The target was a thioredoxin from Eubacteriales.

Target sequence: MLTELTNQNYNEVFSTEKPLVVEFYSPTCTHCKRTEAGLNEVAEEQGENVVIAKCDITANPALAQQYDVTQLPTLLFIKNGDIREKLVGFTHKLIIAENIKKLV

Starting minibinder sequence: DPIIEEAERFLEENPNYFKNLEKGKEIARQYLAGEISDEEAFSLAVKHARKSVLNYFGELADRSKDPKRVLRKLIYLLFERVLQQ

Predicted complex (target, then binder):
């Protein structure tokens, strides 16, 4: 189950020392649903080794603007507050898993 | 194998599989010579191949009973084909 990222929990989510993946999405985005299915599978496989969150840009436009999210879905791969990779568009779970591995 | 045949047609129709052709060839020479592992070859493919190609290969592999084995074969095919360009 992916954590919903909002302004209220932003500091907690971004404080992790674990690999962090954030999906920016909207409720009507079909490519986001495809990518999110893969994110859920990776979350189940990785367990406590990664934090995977999602952020609804319609509910959190300021966060979307802060990270220059202009197309959906956008995945950010983050370690210790540093954005190590930004992927736009549908992203298969095997690519997601490899990018998480690179954050370790 | 129908999945491999489908991948072959895709690669013929979409010849720009790497962001940089010469980098793709360099990696392919190392991989096919046995100088890098399957795991390292996949990591380099993720970094240097176009995402659309890897997305497609992932979806093809998912149609099999053993996606990891099929994906390894598809990555090998990718590097074989780039050397033919």

All structures here were predicted, and every binding outcome was computed from their interfaces rather than measured.

The first candidate carried the binder mutations F42E/N55I/D62K/L71V. In the starting design, F42 lay against target L94 and E98, and L71 against L94. N55 hydrogen-bonded to the target backbone at F90 and H92, while D62 engaged target H92 and K93. The candidate scored far below the start, which remained the incumbent. No reliable complex was predicted, possibly because nonpolar contacts and hydrogen bonds were removed together.

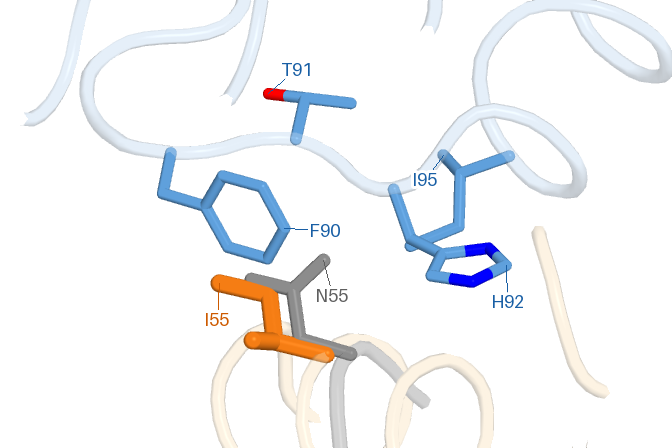
N55I is overlaid on the earlier pose, with the old side chain in gray, the new one in orange, and target F90, T91, H92 and I95 in blue. The close-ups each come from a single predicted structure, whose polar contacts are dashed; the text follows the consensus of the predictions, so the two can differ.

E39M/K51E replaced a glutamate paired with target K101 and a lysine that hydrogen-bonded to target T91 and the backbone of V88, G89 and F90. Computed binding went down sharply, and the model could not place the binder with confidence. Glutamate cannot donate hydrogen bonds to backbone carbonyls as lysine does, making K51E a plausible cause.

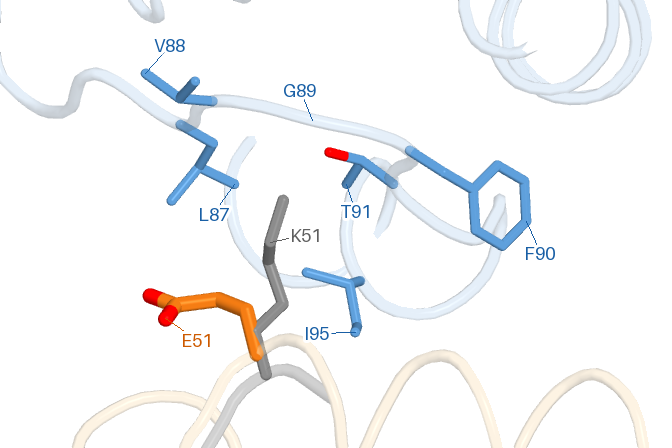
K51E is shown beside target L87, V88, G89, F90 and T91.

In E59L/K73R, the original E59 formed a salt bridge with target R34 and touched F90, whereas K73 had no stable target contact. The pair was predicted to improve binding and became the incumbent. L59 packed against target F90 and H92, although the R34 salt bridge was lost, as was that between binder D62 and target K93. These aromatic rings may favor a nonpolar neighbor, but E59L was not tested alone.

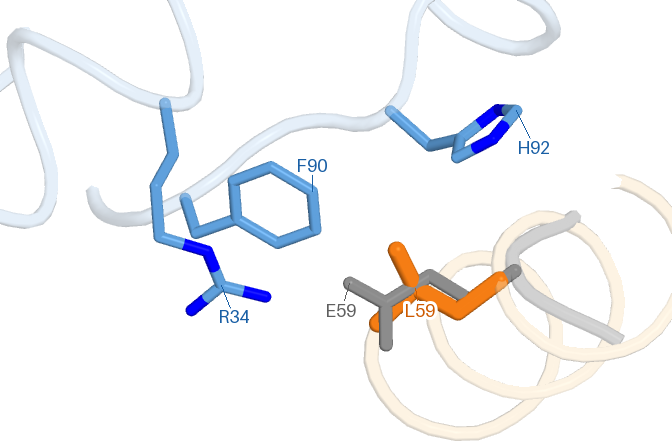
E59L is shown with target R34, F90 and H92.

A28G/K47S/G58L came next. A28 had no regular target partner, K47 grazed target K102, and the backbone of G58 hydrogen-bonded to target H92. By the model, this candidate was more likely to bind, and all three mutations were kept. S47 hydrogen-bonded to target K102, and L58 nestled against target H92, L94 and I95. These gains apparently outweighed the loss of contacts from binder E39, F42 and L71 to target K101, E98 and L94, respectively. Leucine probably covered a largely nonpolar patch that glycine had left open.

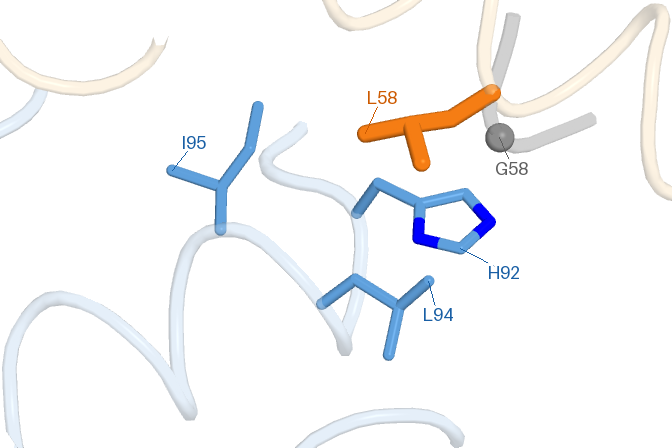
G58L appears beside target H92, L94 and I95.

F42H/S43T/N55Q/L58F altered the binder's contacts with target L94 (from F42), E98 and K102 (from S43), the F90 and H92 backbone (from N55), and the patch around L94 (from L58). It was far inferior by the score and was discarded. No dependable pose emerged. The longer glutamine and bulkier phenylalanine may have disturbed a close fit despite their similar chemistry.

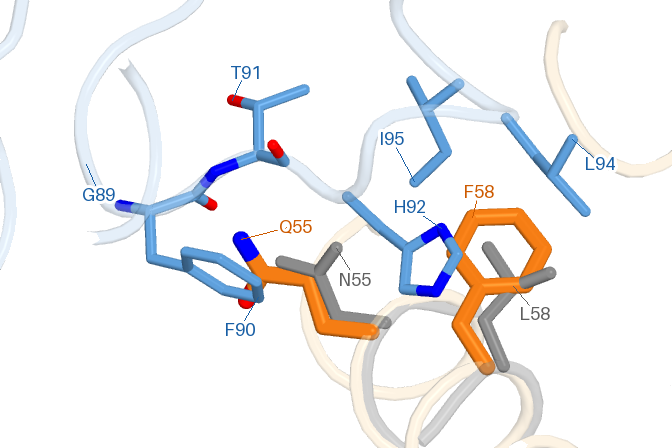
N55Q/L58F is overlaid on the earlier pose near target F90, H92, L94 and I95.

N55G/L58E/L59I changed the backbone-binding asparagine and both leucines resting on target H92. Predicted binding fell steeply, and the incumbent stood. The binder's position became uncertain. Glycine lacks the asparagine's amide, and glutamate would bring a charge near target L94 and I95, so either could have contributed.

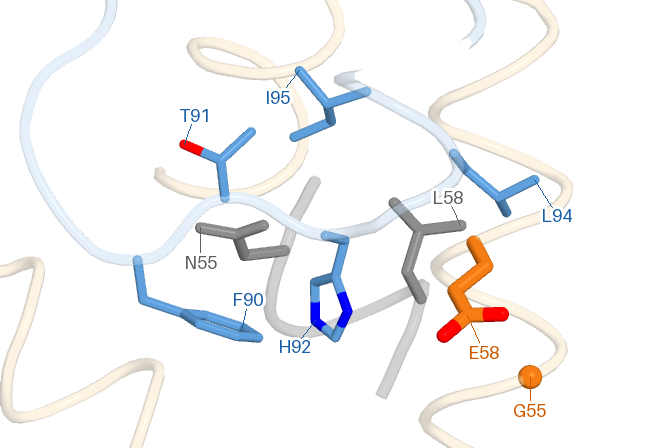
N55G/L58E is shown with target F90, T91, H92, L94 and I95.

Y56H/F79Y exchanged two aromatic binder residues that had no persistent contact with the target. The candidate scored about level with the incumbent and was not adopted. Neither new side chain gained a lasting contact, consistent with a minor role at the interface.

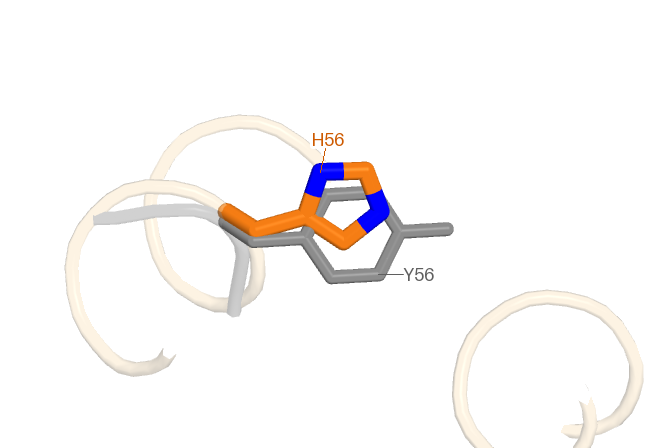
Y56H is shown with no target residue near enough to draw.

Q30K/Y76R placed positive charges in the binder's second and fifth helices, at positions without stable target partners. Computed binding was essentially unchanged, and the incumbent was retained. K30 and R76 likewise found no partner, which probably explains the indifference.

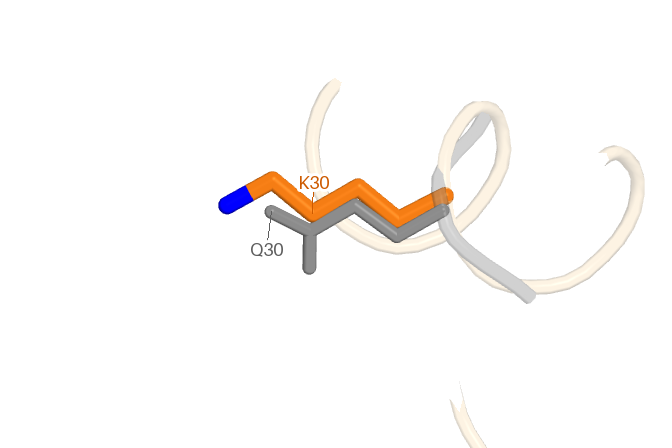
Q30K is shown without target residues, none being within drawing range.

In F42N/V46N/K51H, the outgoing F42 touched target L94, V46 touched target I95 and E98, and K51 bonded to the target segment from V88 to T91. The model rated this candidate much less likely to bind and gave no trustworthy arrangement of the two chains. The asparagines presumably weakened nonpolar packing, while histidine may have lacked lysine's reach.

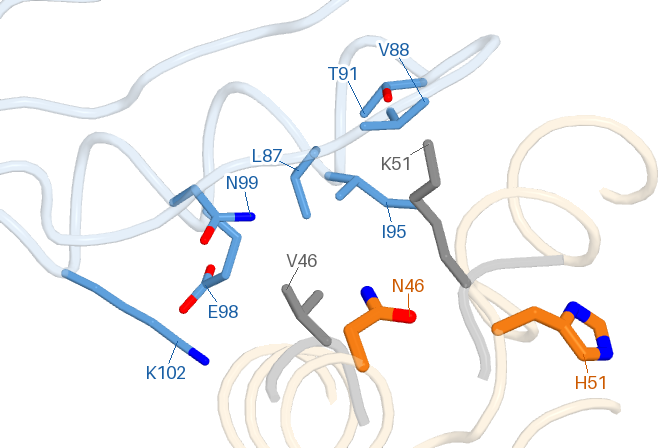
V46N/K51H is superimposed on the earlier pose beside target V88, T91, I95, E98 and K102.

K51G/N55R/D62Y/L71R replaced the binder's backbone-binding K51 and N55, the D62 that hydrogen-bonded to target H92, and L71, which by then only brushed target L94. It scored far below the incumbent, with no settled binding mode. Losing the lysine and asparagine together may have released the target loop around F90.

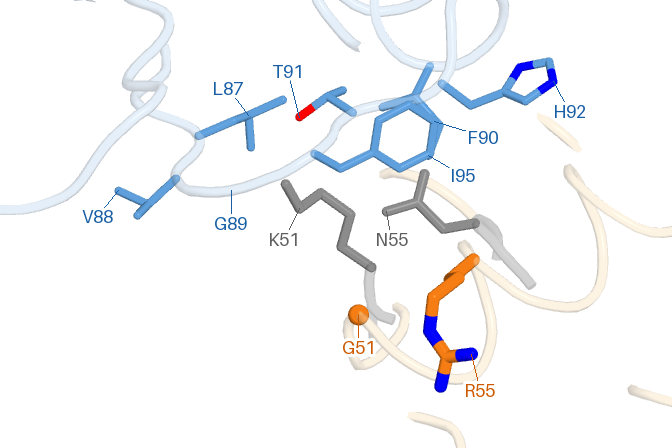
K51G/N55R is overlaid on the earlier pose along target residues L87 to H92.

S43A/K51R/L59E involved the serine bonded to target E98 and K102, the lysine bonded to target V88 through T91, and the leucine on target F90 and H92. These mutations were predicted to impair binding and were dropped. A43 touched target E98 without the serine's hydrogen bonds. R51 lay against target L87 and I95 but kept hydrogen bonding only to the V88 backbone, and E59 regained the salt bridge to target R34 while losing H92. Positive charge alone seemed insufficient to reproduce the lysine's fit, though any of the three mutations could have contributed to the decline.

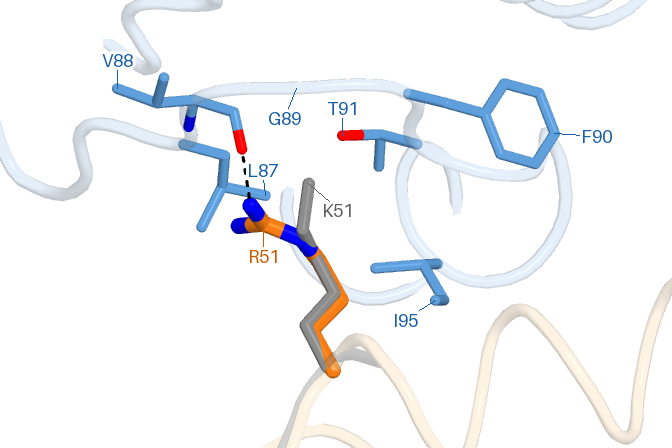
K51R is shown with target L87, V88, G89, F90, T91 and I95.

S43A/L58I again removed the hydroxyl that bonded to target E98, and swapped the leucine on target H92, L94 and I95 for its isomer. Computed binding dropped greatly, and no reliable pose was found. Because the preceding candidate had kept a pose with S43A, suspicion fell on isoleucine, which branches closer to the backbone and may fit this helical site poorly.

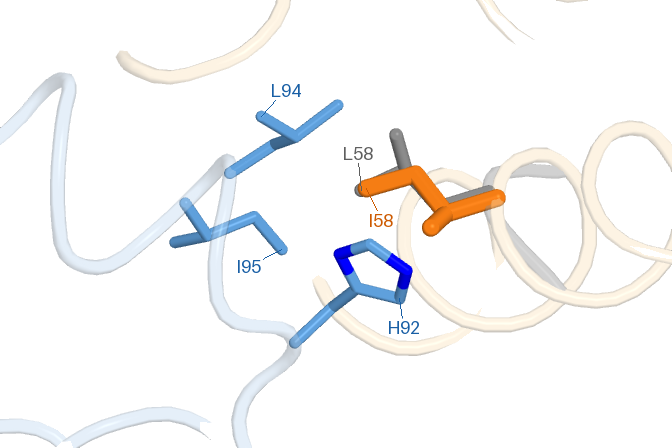
L58I is superimposed on the earlier pose next to target H92, L94 and I95.

In S43G/V46L/N55D/L71R, the old S43 and V46 both contacted target E98, N55 bonded to the target loop, and L71 lay at the edge of target L94. The candidate was much inferior by the score and could not be positioned with confidence. Aspartate resembles asparagine in shape but lacks its side-chain hydrogen-bond donor, one possible cause alongside a helix loosened by glycine.

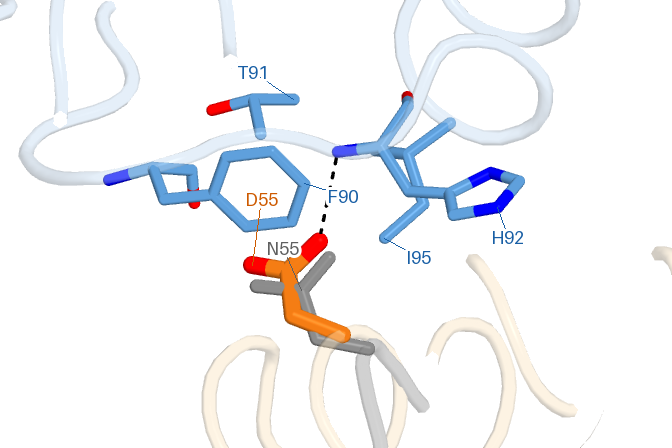
N55D appears with target F90, T91, H92 and I95.

F42Y/N55I/L58F/D62N changed the phenylalanine on target L94 and three binder residues gathered around target H92. A large impairment of binding was predicted, with no clear docking geometry. N55I and L58F had each appeared in an earlier low-scoring candidate, which suggested, without isolating either, a need for the amide and for leucine's shape.

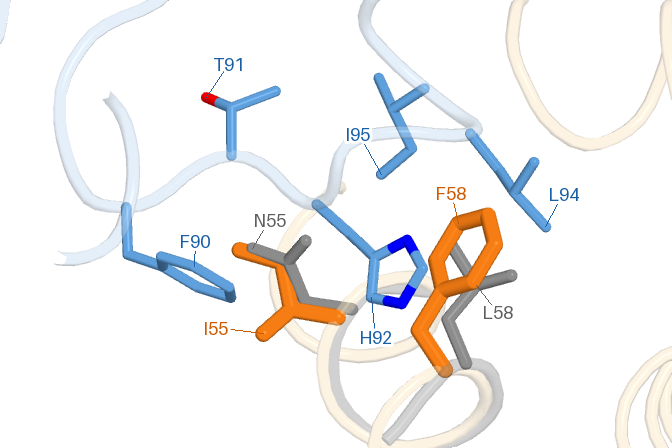
N55I/L58F is overlaid on the earlier pose with target F90, H92, L94 and I95.

Y17R/L21P/S52N/L71R combined three binder positions lacking steady target contacts with the leucine that skimmed target L94. It scored above the incumbent and replaced it. R71 packed against target L94, perhaps through the aliphatic part of its long side chain, while R17, P21 and N52 made no consistent contact. The contacts did not establish which mutation produced the gain. The result did suggest that L71R was not the main liability in the earlier candidates carrying it.

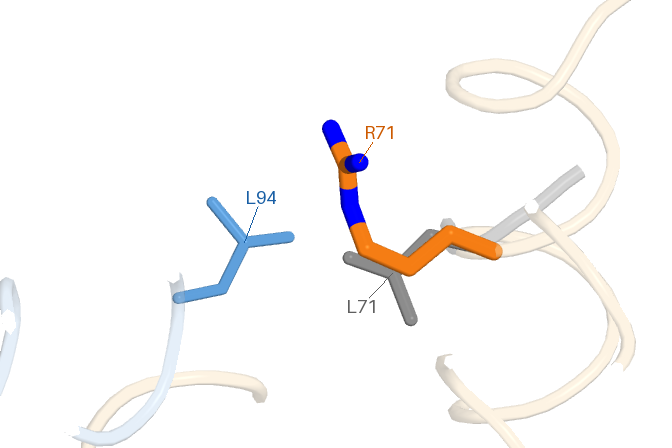
L71R is shown next to target L94.

K51I/N55T/L58I/D62S altered the face of the binder's fourth helix, where K51 and N55 held the target backbone, L58 covered the target patch around L94, and D62 bonded to target H92. Against the new incumbent, computed binding went far down. The complex was not reliably modelled, plausibly because isoleucine could not replace the lysine's hydrogen bonds and the shorter polar residues missed their partners.

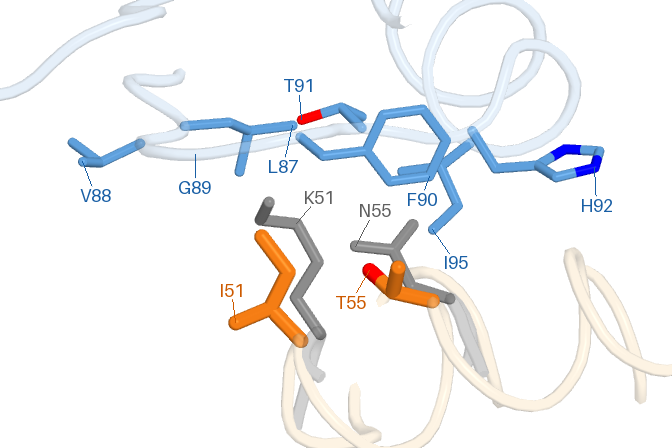
K51I/N55T is superimposed on the earlier pose along target L87 to H92 and I95.

F42L/K51S/N55W/L58V replaced two residues packed against target L94, together with the lysine and asparagine bonded to the target loop. By the model, the candidate was far less likely to bind, and its placement was unresolved. Serine and valine may have been too short to preserve the contacts, and tryptophan too large for the asparagine's site.

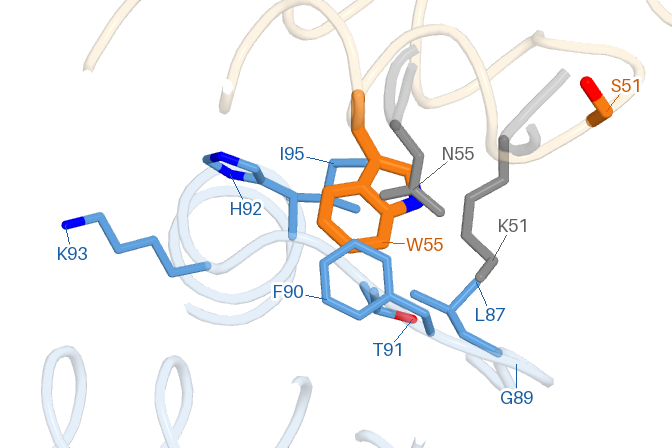
K51S/N55W is overlaid on the earlier pose near target G89, F90, T91, H92 and K93.

In F42L/N55I/L59A/R71Y, the outgoing F42 and R71 rested on target L94, while N55 and L59 met target F90 and H92. This set scored far below the incumbent and yielded no credible pose. Loss of the amide was again a likely factor, perhaps compounded by alanine covering less of the target's rings.

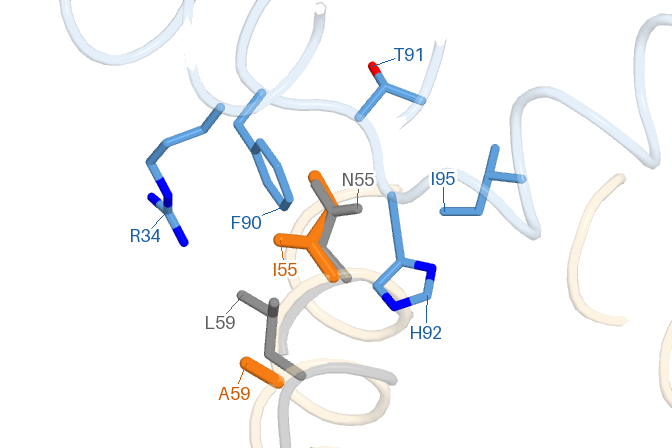
N55I/L59A is laid over the earlier pose with target R34, F90, T91 and H92.

V46E/L54M changed a valine lying against target E98 and a leucine lying against target I95. The pair was predicted to impair binding severely, leaving the incumbent in place. New contacts could not be assigned with confidence. Repulsion between binder E46 and target E98 was a reasonable explanation, although altered packing by methionine could not be excluded.

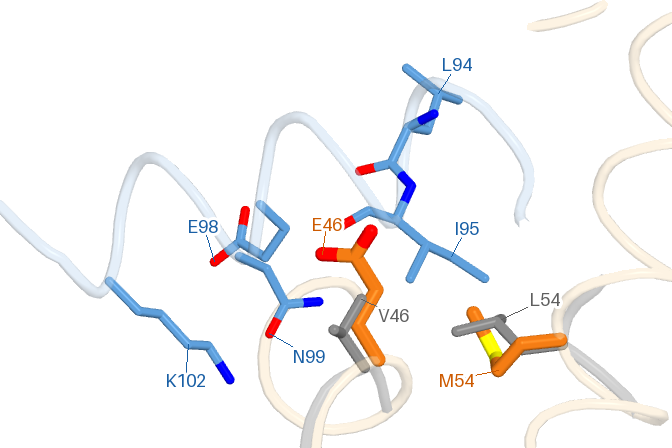
V46E/L54M is overlaid on the earlier pose beside target L94, I95, E98, N99 and K102.

The best design overall combined E59L/K73R, A28G/K47S/G58L and Y17R/L21P/S52N/L71R. It scored far above the starting design, and its interface was predicted with confidence.

Final minibinder sequence: DPIIEEAERFLEENPNRFKNPEKGKEIGRQYLAGEISDEEAFSLAVSHARKNVLNYFLLLADRSKDPKRVRRRLIYLLFERVLQQ

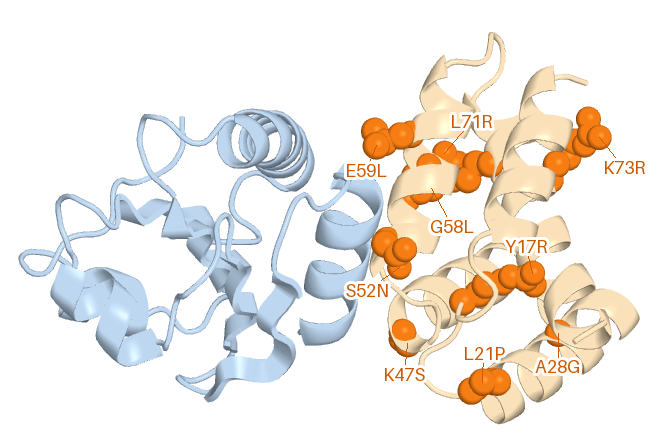
The whole final complex is shown with the target in pale blue, the binder in pale orange, and side chains that differ from the start as orange spheres.

Taken together, the predictions favored a binder that hydrogen-bonds to the target backbone from V88 to H92 and covers the adjacent nonpolar surface. Binder K51 and N55 supplied those bonds, through a long side chain ending in an amine and a compact amide. Every candidate that changed either scored lower, although always with other mutations present. For packing, the favored binder had leucine at 54 against target I95, at 58 against H92, L94 and I95, and at 59 against F90 and H92, even at the cost of a salt bridge. Around this core, binder F42 and R71 rested on target L94 and V46 on target E98, while the small polar S43, S47 and D62 bonded to target E98, K102 and H92, respectively.

The predictions disfavored combinations that removed or resized the donors at binder positions 51 and 55, put a charged, aromatic or β-branched residue at 58, or made 42 and 46 polar, including an acid facing target E98. Paired mutations at the noncontacting binder positions 30, 56, 76 and 79 made little difference to computed binding.